Nanobody variants against an Enterobacterales HTH LytTR-type domain-containing protein

The starting design is a 120-residue nanobody (VHH) that sits across several loops and nearby strands of its target, an HTH LytTR-type domain-containing protein from Enterobacterales.

Starting binder: QVQLVESGGALVQPGGSLRLSCAASGRTSDIDSMRWYRQAPGKEREWVAYISSRNGRTLYEDSVKGRFTISRDDARNTVYLQMNSLKPEDTAVYYCAAYVYDDDSIFDYWGQGTQVTVSS

Target, possibly one domain of the full protein: MAESGFISLELSRSQAPVTISKTAILFAEADNDTPESTHLHCVGGITHTVNGVFNDIAELLPRFIKTHRRDNGQPAVAIHDWNVSYIEKGNDASAVVYFTESGSSITVRESYEDIIAKFHAL

Computed backbone of the complex, before any changes:
């Protein structure tokens, strides 16, 4: 059976079911306080907080790289390559990952060279 | 809807101290976390400190660790940034930001900024 293009999860605040298209997910972000919750940053500027440990949620993505974002407490992130447009070198051993959605990017706490190596290994 | 207002920015000498305040108003019960950012002229905005509204956990960017302390006063809906041992490199506009829930989605809210200048 072919794998679904959708992920069915529970929203952390309401506990309501949610079904999210894998292609809508830009990256997953570990919750700074609650290991059992993960933030899913989606197209359209929408972020869903879902029940699930970051590592388990990240493994639901077809293809991803793991790193840490530079801001917001520098949590672990899993970047889904589907919506990545291009990557540039950032300041101080960082990189900026730009998504196909205009104006959307994430700065990561890892060098450009290391980040592009991870994406090439997918 | 949350409104954030920073205050306390000033001119101080190197080695000095300063405390910034961020007063939150509106739907403050929906705030997930409060953060401080700063932006120096010609540089990218950078994260400085984080405090959780759920359990008070704090996180700091490496260059300010040990010098800056984020704290909150729930009675006043105010978050503080105590800045000690200030360096010229700390000169920036400091912004308060909040992650705020609207139903099950989180949105960013930002203040207008307060200027901190560290100069002889």
């Amino acid at each position: 059976m072919a794998e679904s293009g959708f992920i069915s999860l529970e929203l952390s605040r309401s506990q309501a079911p949610v079904t999210i298209s894998k292609t809508a997910i830009l990256f997953a972000e570990a919750d700074n306080d609650t290991p059992e919750s993960t933030h899913l940053h989606c197209v359209g500027g929408i972020t869903h907080t879902v029940n699930g440990v970051f590592n388990d949620i990240a493994e639901l993505l077809p293809r991803f790289i793991k790193t840490h974002r530079r801001d917001n407490g520098q949590p672990a992130v899993a970047i889904h390559d589907w919506n990545v447009s291009y990557i540039e070198k950032g300041n101080d051993a960082s990189a900026v990952v730009y998504f196909t959605e205009s104006g959307s990017s994430i700065t990561v706490r890892e060098s450009y060279e290391d980040i592009i190596a991870k994406f090439h290994a997918l | 809807q949350v409104q954030l207002v920073e205050s306390g920015g000033a001119l101080v000498q190197p080695g000095g101290s300063l405390r910034l305040s961020c007063a939150a108003s509106g739907r403050t019960s929906d705030i997930d976390s409060m953060r401080w950012y700063r932006q120096a002229p010609g540089k990218e905005r950078e994260w400085v400190a984080y405090i959780s509204s759920r359990n008070g956990r704090t996180l700091y960017e490496d260059s300010v660790k040990g010098r800056f302390t984020i704290s909150r006063d729930d009675a006043r809906n105010t978050v503080y940034l105590q800045m000690n041992s200030l360096k010229p490199e700390d000169t920036a506009v400091y912004y308060c930001a909040a992650y705020v829930y609207d139903d099950d989605s989180i949105f960013d809210y930002w203040g207008q900024g307060t200027q901190v200048t560290v100069s002889s």

Numbering is sequential along each chain, not by an antibody scheme. The binder's CDR2 gathers around target D31 to T34, with Y50, S52 and R54 all engaging target D33. Framework Y37 and W47 lie against the target loop from D71 to Q74, while CDR3 reaches target L11, R13, S14 and N72. Binder D30 and D62 form salt bridges with target R13 and R109, respectively.

All structures and binding effects here are computed estimates that await experimental confirmation. Each mutant carries substitutions in the binder and is compared with the baseline, the best design up to that point.

1. I106V shortens a CDR3 side chain that only brushes target H39, T47 and T49. Predicted affinity is lower, so the starting design remains the baseline. The mutant has no reliable modelled pose, but valine may be too short to keep even this light contact.

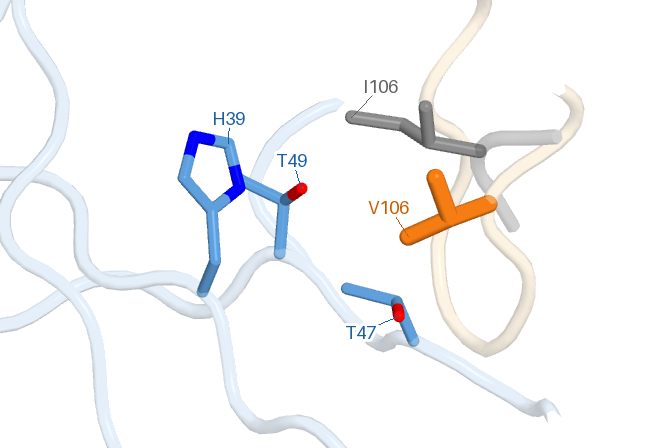
I106V overlaid on the earlier pose near target H39, T47 and T49, with the old side chain in gray, the new one in orange and target residues in blue. The close-ups each come from a single predicted structure, whose polar contacts are dashed; the text goes by what most predictions agree on, which may be fewer bonds.

2. L59N puts a polar amide in place of a CDR2 leucine resting against target N32 and G73. The result is a predicted loss, and L59 stays. Where the asparagine would sit is uncertain; a nonpolar side chain probably covers this patch better.

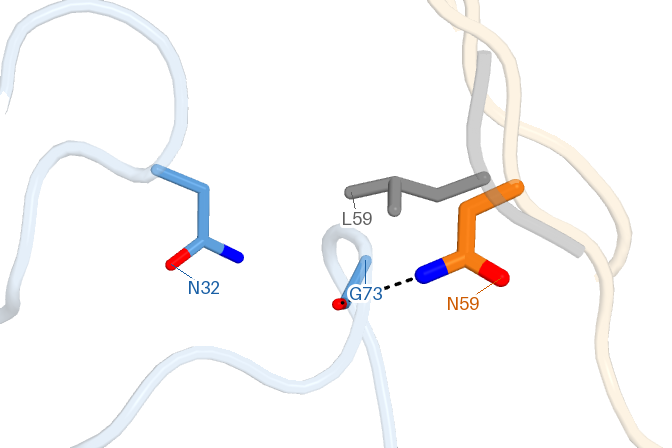
L59N beside target N32 and G73.

3. R57K+I106L changes a CDR2 arginine that hydrogen-bonds to the backbone of target N32, along with the isoleucine near target H39, T47 and T49. This mutant is a better predicted binder and becomes the baseline. K57 keeps the bond, while L106 lies against target T47 and forms a backbone-to-backbone hydrogen bond with it. Elsewhere, binder Y99 loses its hydrogen bond to target N72. A closer fit along the target strand may explain the gain, although this mutant alone cannot separate the two substitutions.

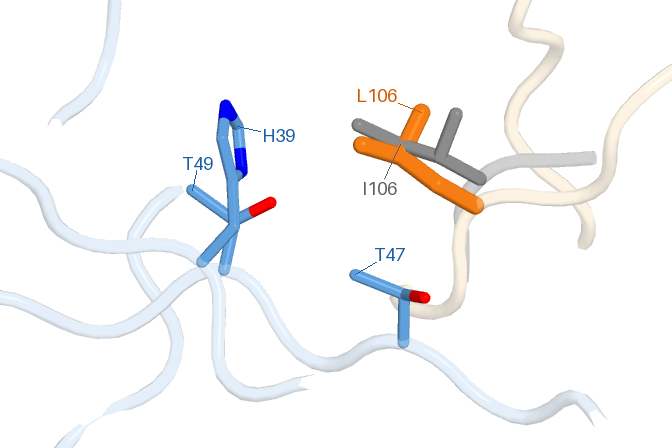
I106L with target H39, T47 and T49.

4. Y101H places a smaller ring in CDR3, where the tyrosine leans on target R13 and hydrogen-bonds to target T49. It is inferior by the score and is dropped. No dependable pose emerges, though histidine may lack the reach to serve both partners.

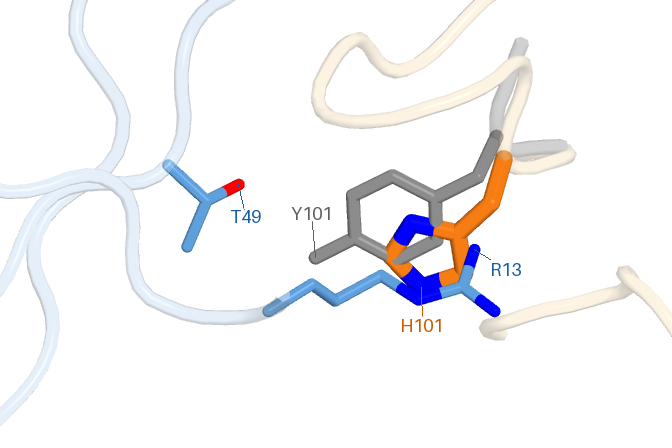
Y101H with target R13 and T49.

5. Y50T replaces the CDR2 tyrosine that lies against target N32 and hydrogen-bonds to target D33. Predicted affinity is much lower, and Y50 is retained. The new contacts are unresolved. Threonine also has a hydroxyl, but presumably holds it too near the backbone to stand in for tyrosine's.

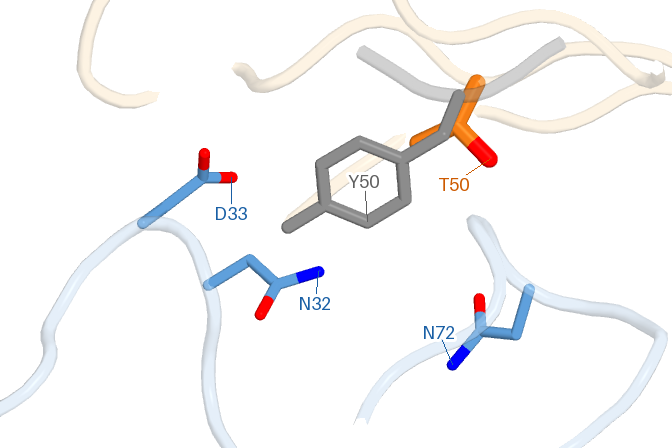
Y50T near target N32, D33 and N72.

6. S52F+Y101R alters a CDR2 serine hydrogen-bonded to target D33 and the tyrosine that contacts target R13 and T49. A large predicted loss follows, and neither substitution is kept. The complex cannot be placed with confidence. Phenylalanine could crowd target D33 and arginine could repel target R13, so either or both may be responsible.

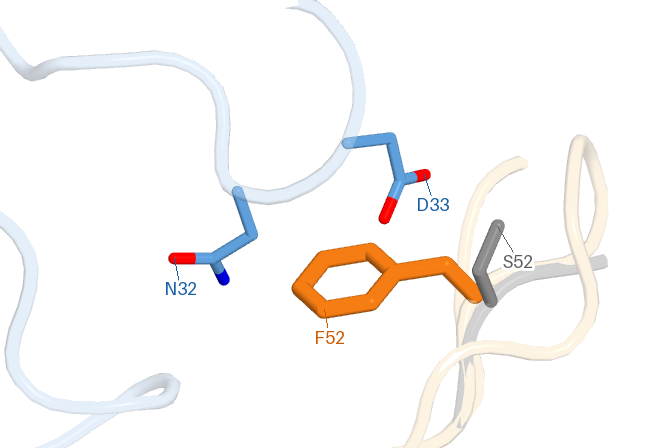
S52F overlaid on the earlier pose beside target N32 and D33.

7. S52I changes only the serine bonded to target D33. The mutant is far inferior by the score, leaving S52 in place. Although there is no trustworthy pose, isoleucine cannot donate a side-chain hydrogen bond and would bring nonpolar bulk up to a carboxylate. The same problem could apply to phenylalanine in mutant 6.

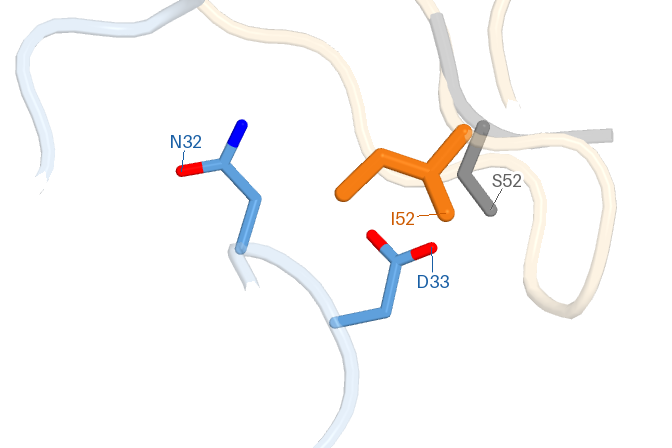
S52I overlaid on the earlier pose beside target N32 and D33.

8. Y99F+Y101S removes the hydroxyl from a CDR3 tyrosine resting on target N72, and the ring from the one contacting target R13 and T49. This is a much poorer predicted binder with no well-defined pose, and the baseline stands. Losing the ring at 101 is a plausible cause, given Y101H, but the share due to Y99F is unknown.

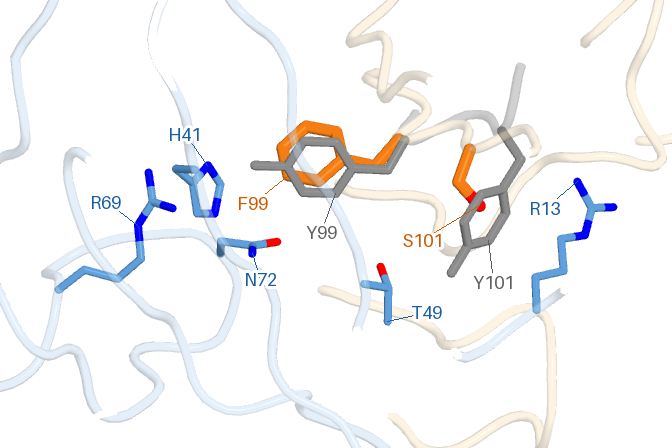
Y99F+Y101S overlaid on the earlier pose among target R13, H41, T49, R69 and N72.

9. Y50N substitutes a short amide for the tyrosine that meets target N32 and D33. The predicted loss is large, so tyrosine stays. Contacts cannot be assigned reliably. As with threonine, the ability to hydrogen-bond seems insufficient without the length and packing surface of the ring.

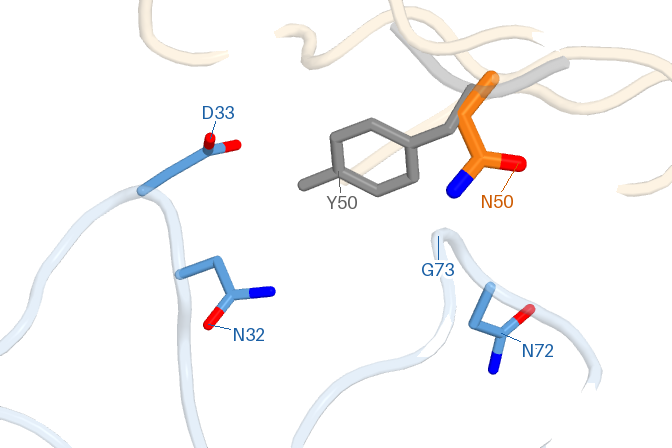
Y50N near target N32, D33, N72 and G73.

10. L106W introduces a bulky indole where leucine touches target T47 and pairs with its backbone. Predicted affinity is far lower, and L106 remains. The mutant has no convincing placement; tryptophan may be too large to let CDR3 lie close to the strand.

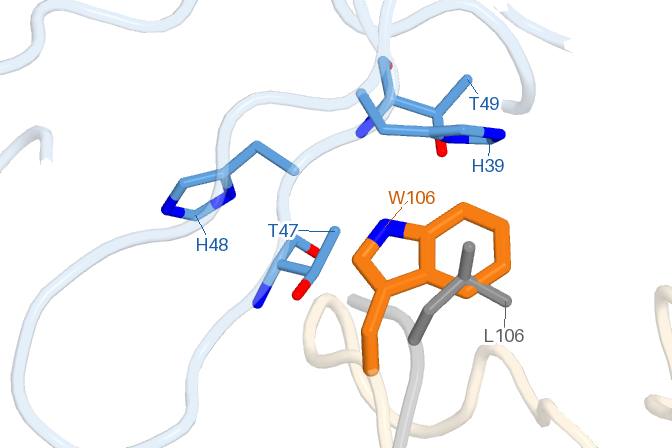
L106W overlaid on the earlier pose with target H39, T47, H48 and T49.

11. L106I returns the residue against target T47 to isoleucine while keeping K57. It is a poorer predicted binder, so leucine is carried forward. Isoleucine makes the same backbone bond and packing contact here, so the contacts do not explain the difference. The comparison does show that leucine contributes when K57 is present, perhaps because it branches farther from the backbone than isoleucine or valine.

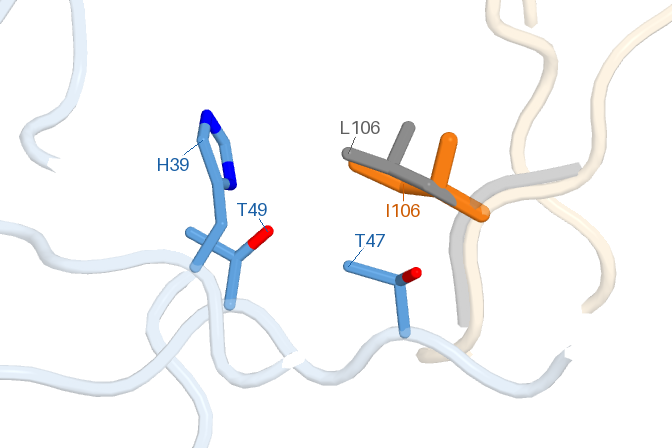
L106I with target H39, T47 and T49.

12. D103G removes the side chain of a CDR3 residue that hydrogen-bonds to target R13 through its own backbone. The outcome is a predicted gain, and G103 joins the baseline. The bond survives, as it needs no side chain. With that contact unchanged the cause is unclear, but glycine may ease the loop's turn or reduce repulsion in the binder's acidic stretch from 102 to 104.

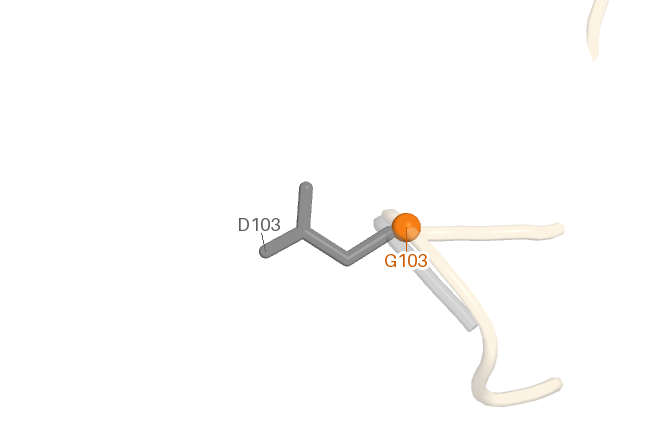
D103G, with no target residue near enough to be drawn.

13. D104Y replaces the next aspartate, which touches target L11 and hydrogen-bonds to both the backbone and side chain of target S14. By the score it is far inferior, and D104 is kept. The resulting geometry is uncertain, but a large ring probably cannot reproduce the bonds of a compact carboxylate.

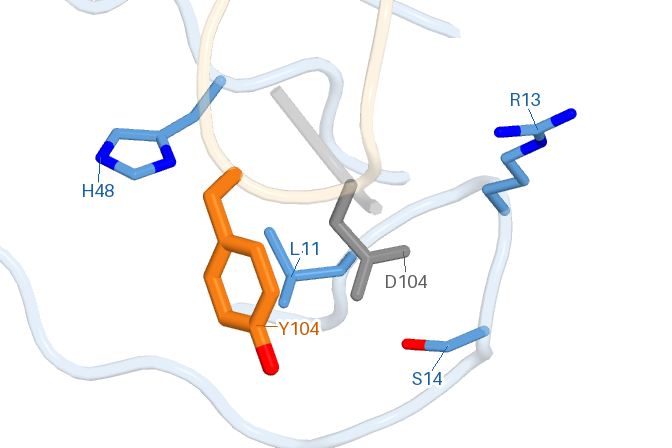
D104Y overlaid on the earlier pose with target L11, R13, S14 and H48.

14. Y50F keeps the ring that rests on target N32 and deletes the hydroxyl bonded to target D33. It brings a large predicted loss and is set aside. Even without a reliable pose, so small a chemical change points to the hydroxyl as important. Together with Y50T and Y50N, it suggests that the position needs a hydrogen-bond donor held at tyrosine's full reach.

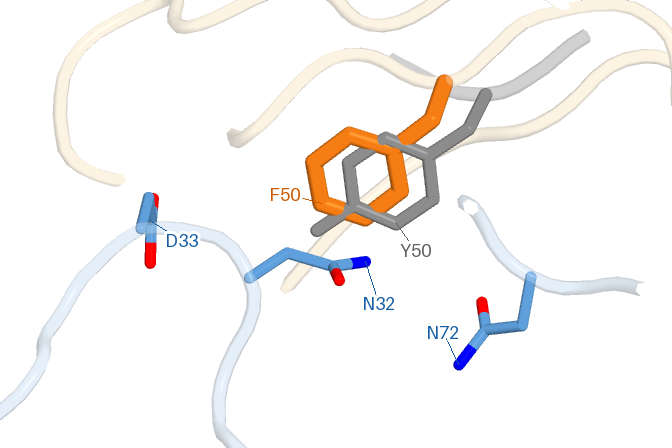
Y50F near target N32, D33 and N72.

15. S105I puts a branched hydrophobic side chain where a CDR3 serine grazes target I46, T47 and H48. The mutant is superior by the score and becomes the baseline. I105 now packs against target I46, probably covering nonpolar strand surface that serine leaves exposed.

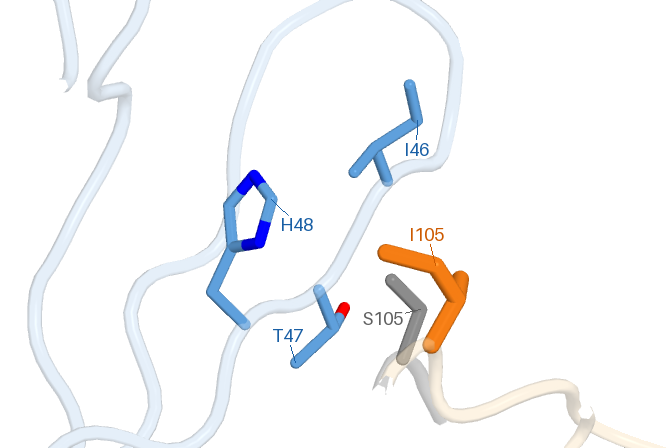
S105I alongside target I46, T47 and H48.

16. I105F exchanges that isoleucine, in contact with target I46, for an aromatic residue. Predicted affinity is lower, and I105 stays. Phenylalanine touches both target I46 and H48, so its wider contact does not account for the loss. A compact aliphatic shape may simply fit better.

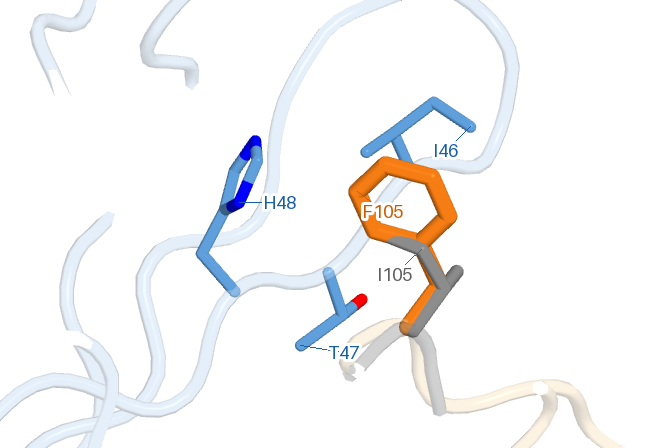
I105F alongside target I46, T47 and H48.

17. R35T shortens and neutralizes a CDR1 arginine that hydrogen-bonds to target N72 in the starting design but only skims it in the baseline. The mutant is a much poorer predicted binder and is not kept. Threonine also skims target N72, and the differences appear elsewhere. Binder Y37 loses a hydrogen bond to target D71, and binder D32 comes close to the like-charged target D31, while binder E44 gains a salt bridge with target R70. R35 may therefore act indirectly, supporting neighboring side chains or offsetting negative charge.

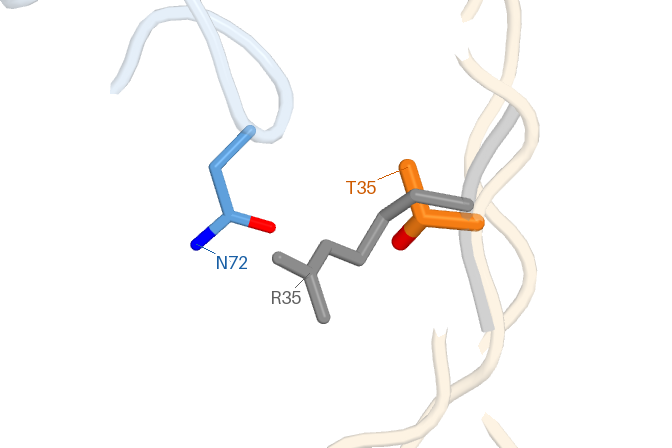
R35T beside target N72.

The best design overall is mutant 15, which carries R57K+D103G+S105I+I106L. Its predicted affinity is far higher than that of the starting design, and its interface is modelled with moderate confidence.

Final binder: QVQLVESGGALVQPGGSLRLSCAASGRTSDIDSMRWYRQAPGKEREWVAYISSRNGKTLYEDSVKGRFTISRDDARNTVYLQMNSLKPEDTAVYYCAAYVYDGDILFDYWGQGTQVTVSS

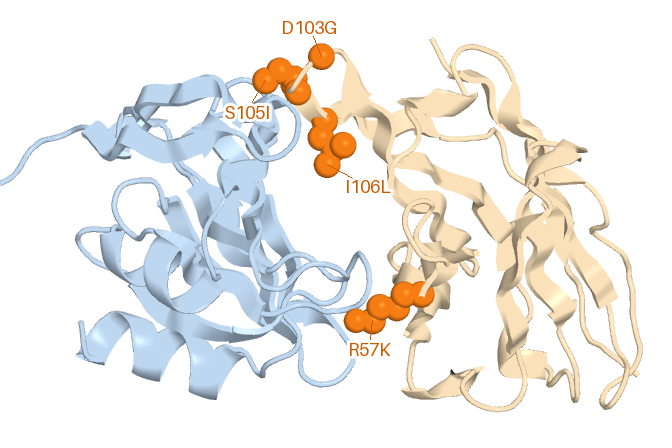
The whole final complex, with the target in pale blue, the binder in pale orange and side chains that differ from the start as orange spheres.

Against this target, the predictions favor precise polar contacts on the loops. Binder Y50 and S52 should keep their hydroxyls on target D33, and binder D104 its carboxylate at target S14. Tyrosine is preferred at binder position 101, leucine at 59 and arginine at 35, despite that arginine's slight direct contact. Framework Y37 and W47 also cover the target loop beginning at D71, though no mutant tests them.

Along the target strand at I46 and T47, the predictions favor medium-sized aliphatic side chains: isoleucine at binder position 105 and leucine at 106. Glycine suits position 103, which contacts the target through its backbone. The substitutions to avoid are those that put aromatic bulk at 104 to 106, enlarge S52 into a hydrophobic residue, or take away the reach or hydroxyl of Y50.